Q: The target is cytochrome c from Taylorella: MKLLKTIFVATCMISAVAVQAHDKAEPTPAEKAVKYRQSAKTVMATHFGILGGLLKAEKFDEEATEKQAEIIAVVARLPWSHFGPGTEGGNAKPEVWTNVAKFEENRDLLLKSVDDLEDAEELEEFKKAFAGMGDACKKCHTEFRVKK

The starting minibinder is: SALLKIQQLLLKARKLLFKKIAALNAGPESMSKSKYNQAIKQATKNIKEVRKVIAEVKALEAKHGSSEQIRRTRQLYERKLARAETKLAAINAN

The two are predicted to dock like this:
Amino acid sequence: MKLLKTIFVATCMISAVAVQAHDKAEPTPAEKAVKYRQSAKTVMATHFGILGGLLKAEKFDEEATEKQAEIIAVVARLPWSHFGPGTEGGNAKPEVWTNVAKFEENRDLLLKSVDDLEDAEELEEFKKAFAGMGDACKKCHTEFRVKK
Amino acid sequence: SALLKIQQLLLKARKLLFKKIAALNAGPESMSKSKYNQAIKQATKNIKEVRKVIAEVKALEAKHGSSEQIRRTRQLYERKLARAETKLAAINAN
């Protein structure tokens, strides 16, 4: 009986805390920005993977490849306005906000690879743009993403 | 609305550029000479239509305003049109 009462009280306290946190925990502007840019990067990574599969296939599916390029072009441009002042957090290193010029240089490298992907019309052009985009992602992550 | 009209015109330009000018990218050995010549004539007509559509988009942007996304998409299609025109000119020079 003592153990059951203790467990019941603890369960109620946990439930009450969760309800109260939900009611009070409006996400801050910084938390919204972190969620937005991480979500955009997840969608971009998924479509980058689909694109990679299309480029390795035995037959070049130009229409499907163009569709992925368009999706990536939209999504790859979304995160950057969500790195403004006061949006520190997530997996982003502080250097995103203390070395803005270098961060923007890496952003522009990625956006150039997106332009190349959009301009591509032949398999080799798509492969080159794909490789360039992969390199840009890796370079920015090495410099500005928290390990693990 | 003007925004909806611009978007419809950009979709038309996309369709013409990606599907209807494909013969320029395929080359003469992809089909018979007769079929290739007919495909080049069709591509010529489609290039003229893309040029007209892009001009209409630019006029609507000037009159009603634009956005970064609309300008970037139009500029992309301008680059693809210019590439198609260069290929067509090279083909016609032979």

A: Every structure and binding outcome here comes from prediction, not measurement.

Q: Binder Lys20, in helix 1, has no steady target contact. Does mutating it to Val leave predicted binding better or worse?

A: Better, so this becomes the template, the design that further mutations build on. Val20 makes no steady contact either, but binder Ile21 now rests against target Glu121, and binder Asn25 hydrogen-bonds to that glutamate's backbone. The benefit may be indirect, through how helix 1 settles.

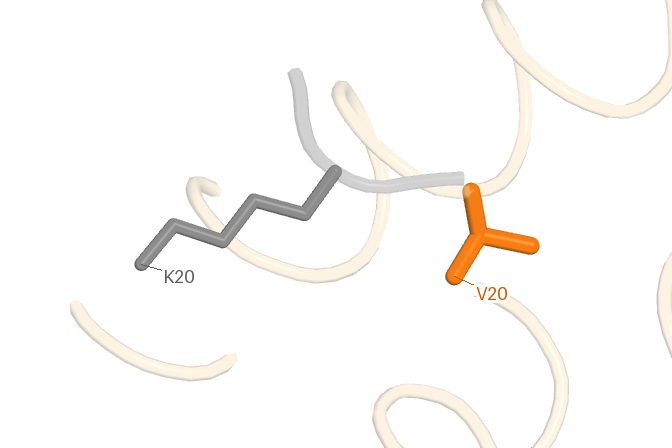
Lys20 to Val, with the old binder overlaid on the new pose: old side chains are gray, new ones orange and target residues blue, though none is near enough here. These views use one predicted model apiece and draw its polar contacts as dashes; the text counts only contacts that most of the models share.

Q: Binder Val53, in helix 2, also lacks a steady target contact. Val53 to Leu: keep or toss?

A: Either. Predicted binding is about equal, and the template keeps Val53. Leucine gains no target contact, which may be why.

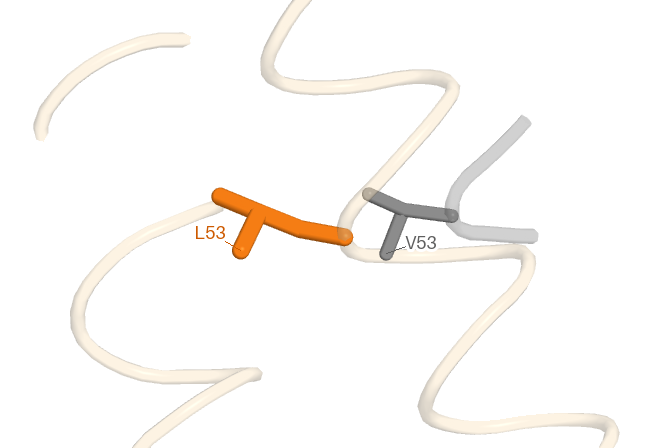
Val53 to Leu, with no target residue close enough to draw.

Q: Binder Ile21 touches target Glu121, and Arg79, in binder helix 3, salt-bridges target Asp119. Does Ile21 to Tyr with Arg79 to Lys make a weaker or stronger partner?

A: Far weaker, the prediction suggests. No reliable pose emerges. Tyrosine's bulk or lysine's shorter reach could be responsible, but the trial cannot separate them.

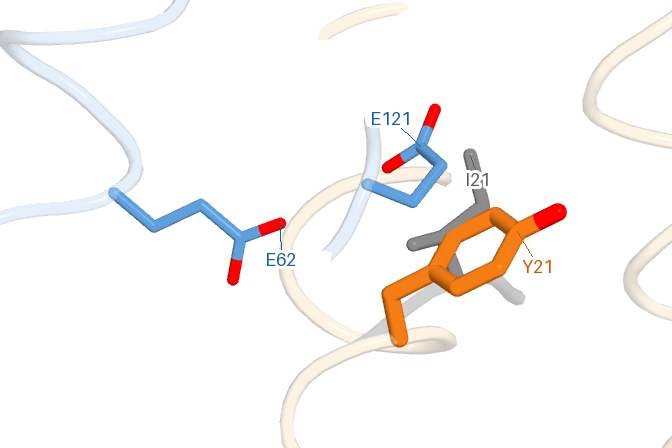
Ile21 to Tyr, with target Glu62 and Glu121.

Q: Tell me whether Arg79 to Ile alone, replacing the binder's bridge to target Asp119, leaves binding better or worse.

A: Far worse, as computed, and the binder's placement becomes uncertain. Isoleucine is short and uncharged, so losing the salt bridge is a likely cause.

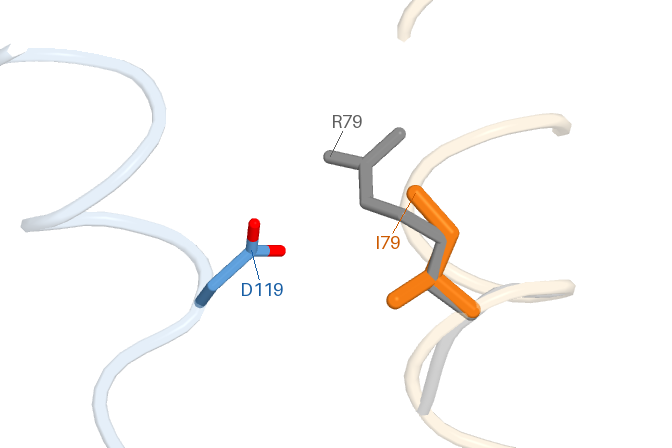
Arg79 to Ile, overlaid on the template's pose, with target Asp119.

Q: Binder Phe18, in helix 1, lies against target Glu66, and binder Leu76, in helix 3, against target Glu118 and Asp119. Phe18 to Ala with Leu76 to Tyr: keep or toss?

A: Toss; predicted binding worsens sharply, with no dependable pose. Alanine removes a broad packing surface and tyrosine adds bulk, and either might spoil the fit.

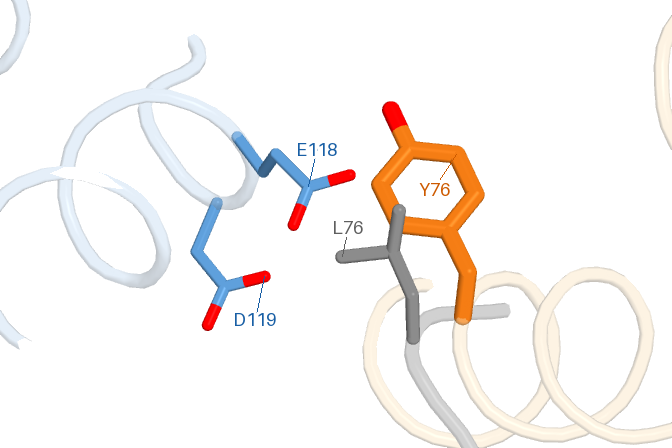
Leu76 to Tyr, with target Glu118 and Asp119.

Q: Binder Lys80, in helix 3, hydrogen-bonds to the target's Glu118 backbone and salt-bridges its Glu121. Is the Lys80 to Arg variant a weaker or stronger partner?

A: Much weaker, by prediction. Arginine keeps the backbone bond but loses the bridge. Binder Leu76 also loses target Asp119, although binder Arg72 gains a bridge to target Glu118. Positive charge alone seems insufficient: lysine's compact tip may fit where this target helix turns into a loop.

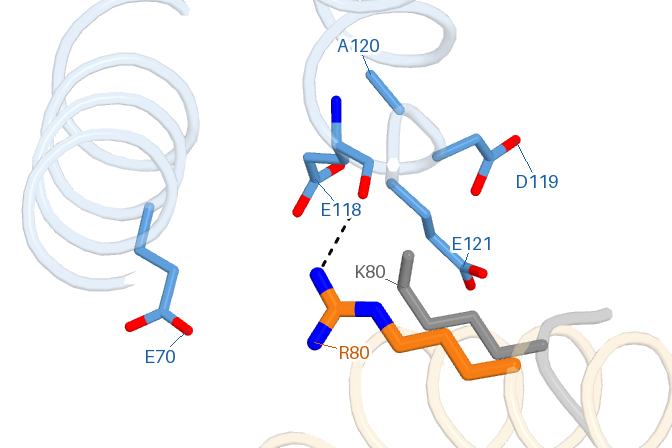
Lys80 to Arg, with target Glu70, Glu118, Asp119, Ala120 and Glu121.

Q: Back at the binder leucine touching target Glu118 and Asp119, is binding better or worse with only Leu76 to Tyr?

A: Far worse in the prediction, which cannot place the binder confidently. Tyrosine is damaging even with Phe18 intact, perhaps because its ring is too large for the space.

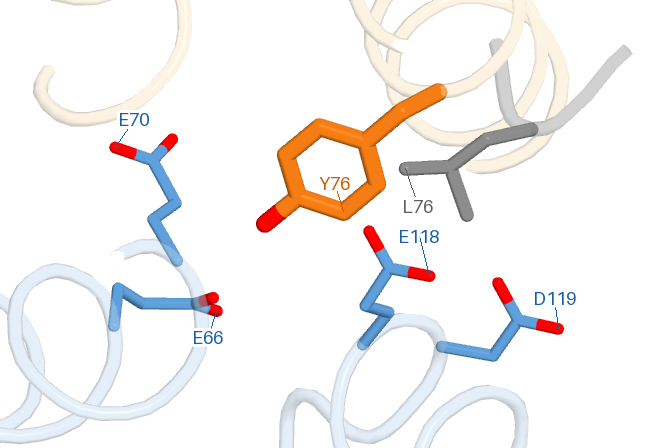
Leu76 to Tyr, with target Glu66, Glu70, Glu118 and Asp119.

Q: Lys80 to Asn changes the binder residue holding the target's Glu118 backbone and Glu121. Keep or toss?

A: Toss; computed binding falls steeply, and the pose is unresolved. Asparagine can donate hydrogen bonds, but it is neutral and probably too short to stand in for lysine.

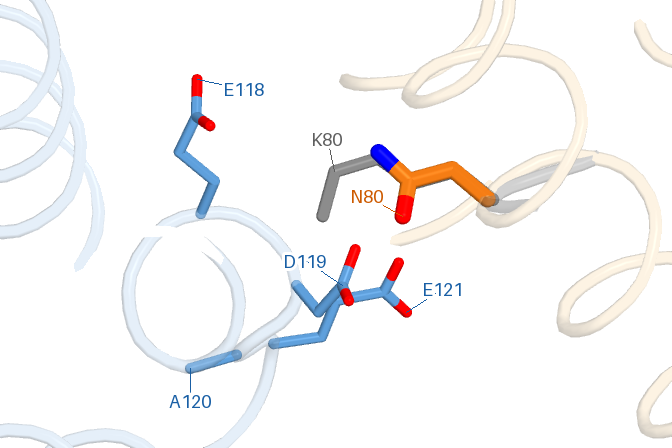
Lys80 to Asn, overlaid on the template's pose, with target Glu118 through Glu121.

Q: Binder Arg14, in helix 1, lies against and salt-bridges target Glu70, while binder Arg79 pairs with target Asp119. Is Arg14 to Glu with Arg79 to Met weaker or stronger?

A: Far weaker, as modelled, with no trustworthy arrangement. Both positive charges go, and Glu14 may repel Glu70, though each mutation's share is unknown.

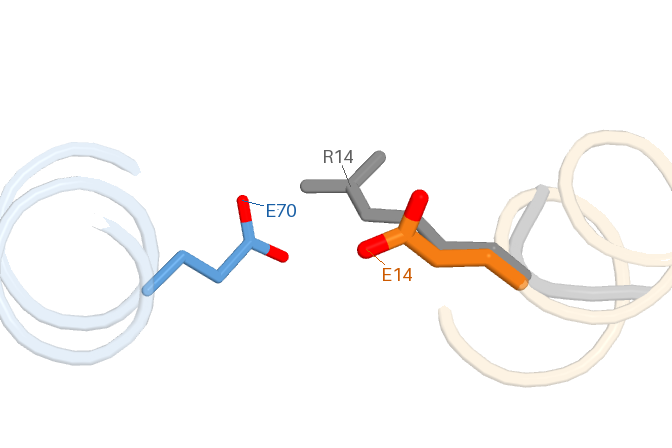
Arg14 to Glu, overlaid on the template's pose, with target Glu70.

Q: Tell me whether Lys80 to Pro, at the binder's link to target Glu118 and Glu121, leaves binding better or worse.

A: Predicted binding is far worse, and no clear pose forms. Proline removes the charged amine and may also distort helix 3.

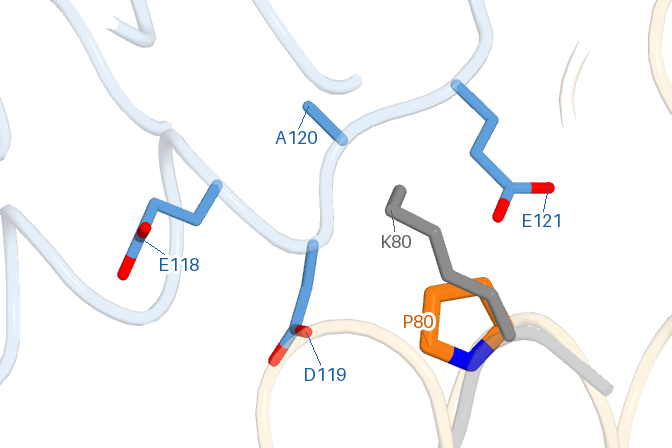
Lys80 to Pro, overlaid on the template's pose, with target Glu118 through Glu121.

Q: Binder Leu11, in helix 1, and Tyr77, in helix 3, make no lasting target contact. Leu11 to Gln with Tyr77 to Phe: keep or toss?

A: Keep; predicted binding improves, and both join Val20 in the template. Neither new residue steadily touches the target, so their contacts don't explain the gain, and neither can be credited alone.

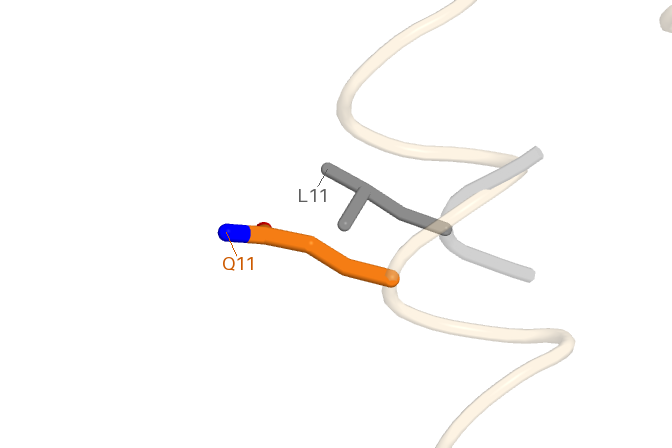
Leu11 to Gln, with no target residue near enough to show.

Q: Binder Arg83, in helix 3, rests on target Glu121 and bridges it, Glu122 and Glu125. Binder Arg14 pairs with target Glu70. Does Arg14 to Glu with Arg83 to Tyr make a weaker or stronger partner?

A: A much weaker one is predicted, without a settled pose. The pair strips positive charge from two acidic patches, which plausibly explains the drop.

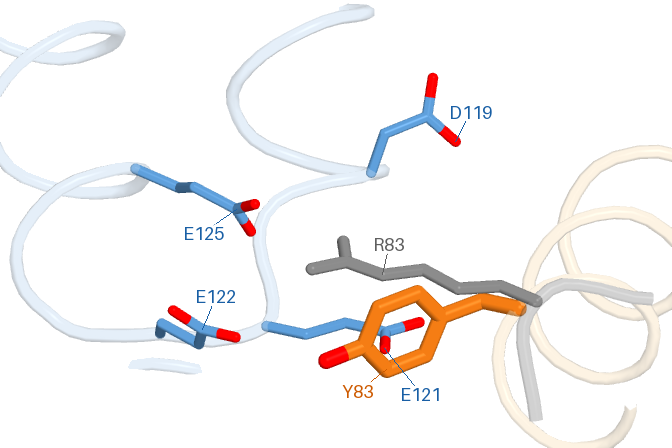
Arg83 to Tyr, overlaid on the template's pose, with target Asp119, Glu121, Glu122 and Glu125.

Q: Binder Leu76 touches target Glu118 and Asp119, and binder Arg79 bridges the latter. Is binding better or worse after Leu76 to Gln with Arg79 to Val?

A: Far worse, as computed, and the docking is uncertain. Changing the packing while removing the charge probably loosens the hold around Asp119.

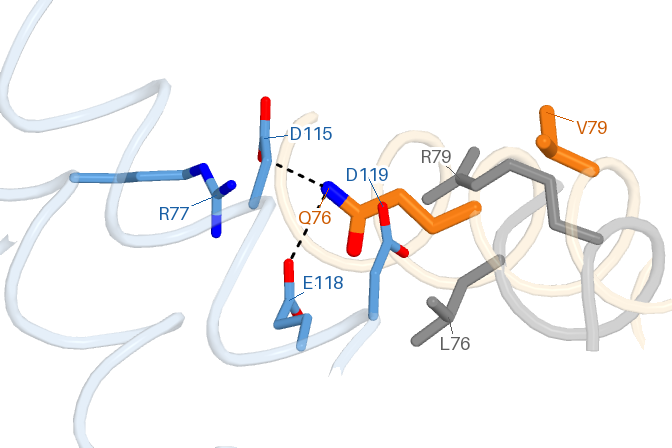
Leu76 to Gln and Arg79 to Val, with target Arg77, Asp115, Glu118 and Asp119.

Q: Leu76 to Phe puts a ring where the binder meets target Glu118 and Asp119. Keep or toss?

A: Toss; modelled binding worsens greatly. Phe76 touches only Glu118, while binder Lys80 now leans on Asp119. In helix 1, Arg14 loses its packing against target Glu70, Phe18 its contact with target Glu62, and Asn25 its bond to target Glu121. The ring may shift the whole binder.

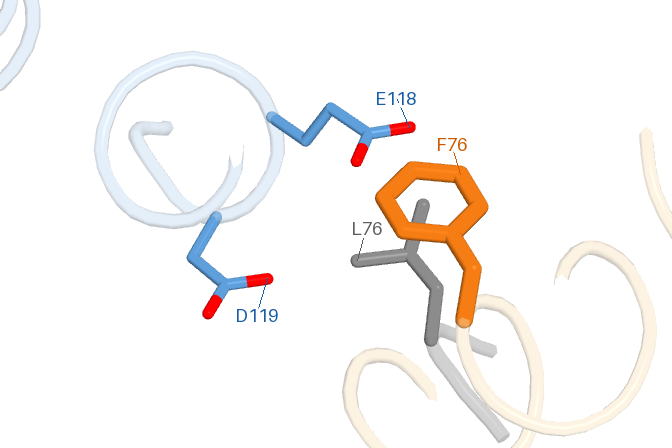
Leu76 to Phe, with target Glu118 and Asp119.

Q: In this template, Lys80 bonds to the target backbone at Glu118 and Asp119 and bridges Glu121. Lys87, further along binder helix 3, bridges target Glu122. Is Lys80 to Glu with Lys87 to Glu weaker or stronger?

A: Far weaker, the prediction indicates, with no convincing placement. The acidic target loop probably repels the new negative charges.

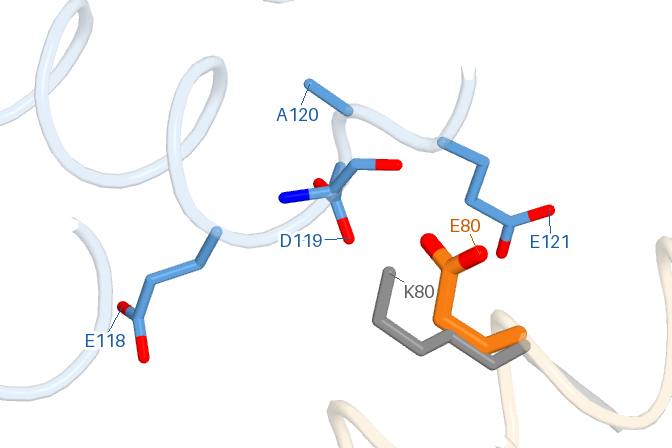
Lys80 to Glu, overlaid on the template's pose, with target Glu118 through Glu121.

Q: Tell me whether Arg14 to Thr with Lys80 to Pro, replacing the binder's partners for target Glu70 and for Glu118, Asp119 and Glu121, leaves binding better or worse.

A: Far worse by prediction, with the pose in doubt. Pro80 alone is damaging in the earlier template, so this says little about Thr14.

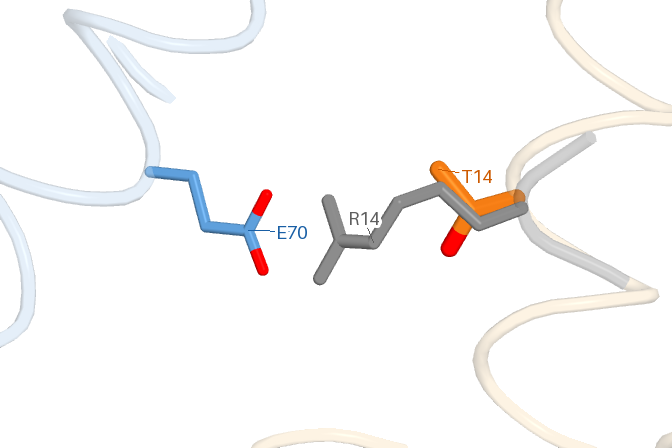
Arg14 to Thr, overlaid on the template's pose, with target Glu70.

Q: Leu76 to Glu with Arg79 to Lys alters the binder's packing against target Glu118 and Asp119 and its bridge to Asp119. Keep or toss?

A: Toss; expected binding drops heavily, and no reliable pose appears. Glu76 may be repelled by those acids. The effect of Lys79 alone stays unknown.

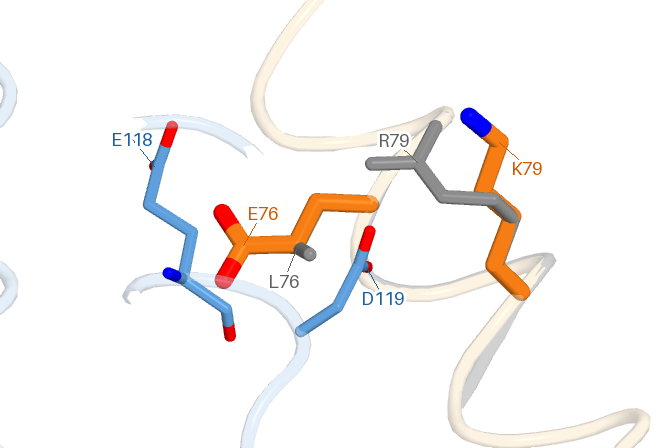
Leu76 to Glu and Arg79 to Lys, overlaid on the template's pose, with target Glu118 and Asp119.

Q: Binder Ile21 sits against target Glu121. Is the Ile21 to Met variant a weaker or stronger partner?

A: Much weaker, as modelled. Methionine still touches Glu121, and binder Arg83 gains a bond to the backbone of target Asp119. However, binder Phe18 loses target Glu66, and binder Lys87 its bridge to target Glu122. The longer side chain may reseat the binder less favorably.

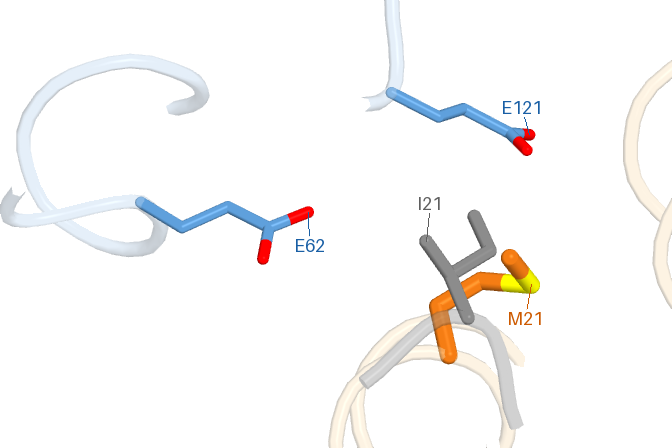
Ile21 to Met, with target Glu62 and Glu121.

Q: Which design comes out best overall?

A: The template carrying Leu11 to Gln, Lys20 to Val and Tyr77 to Phe. It is predicted to bind far better than the start, with a confidently modelled interface: SALLKIQQLLQKARKLLFKVIAALNAGPESMSKSKYNQAIKQATKNIKEVRKVIAEVKALEAKHGSSEQIRRTRQLFERKLARAETKLAAINAN

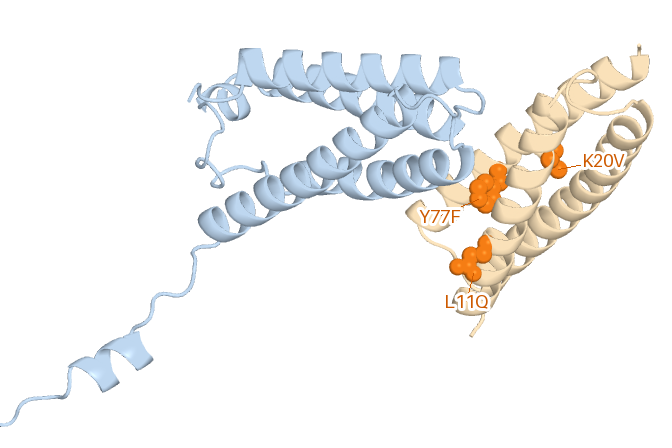
The final complex, with the target pale blue, the binder pale orange and side chains that differ from the start as orange spheres.

Q: What does this target want from a binder?

A: The predictions favor positive side chains facing its acidic surface: binder Arg14 at target Glu70, Arg79 at Asp119, Arg83 at Glu121, Glu122 and Glu125, and Lys87 at Glu122. Binder position 80 favors lysine, even over arginine, to reach both Glu121 and the nearby target backbone.

They also favor closely fitted nonpolar groups: binder Leu76 against target Glu118 and Asp119, and Ile21 against Glu121. Binder Phe18 covers target Glu62, Glu63 and Glu66, and binder Asn25 bonds to the Glu121 backbone, though neither is tested alone.

The predictions argue against aromatic rings at binder position 76, methionine at 21, and removing or reversing the bridging charges. The computed gains come from positions without steady target contact, with the contacting side chains left unchanged.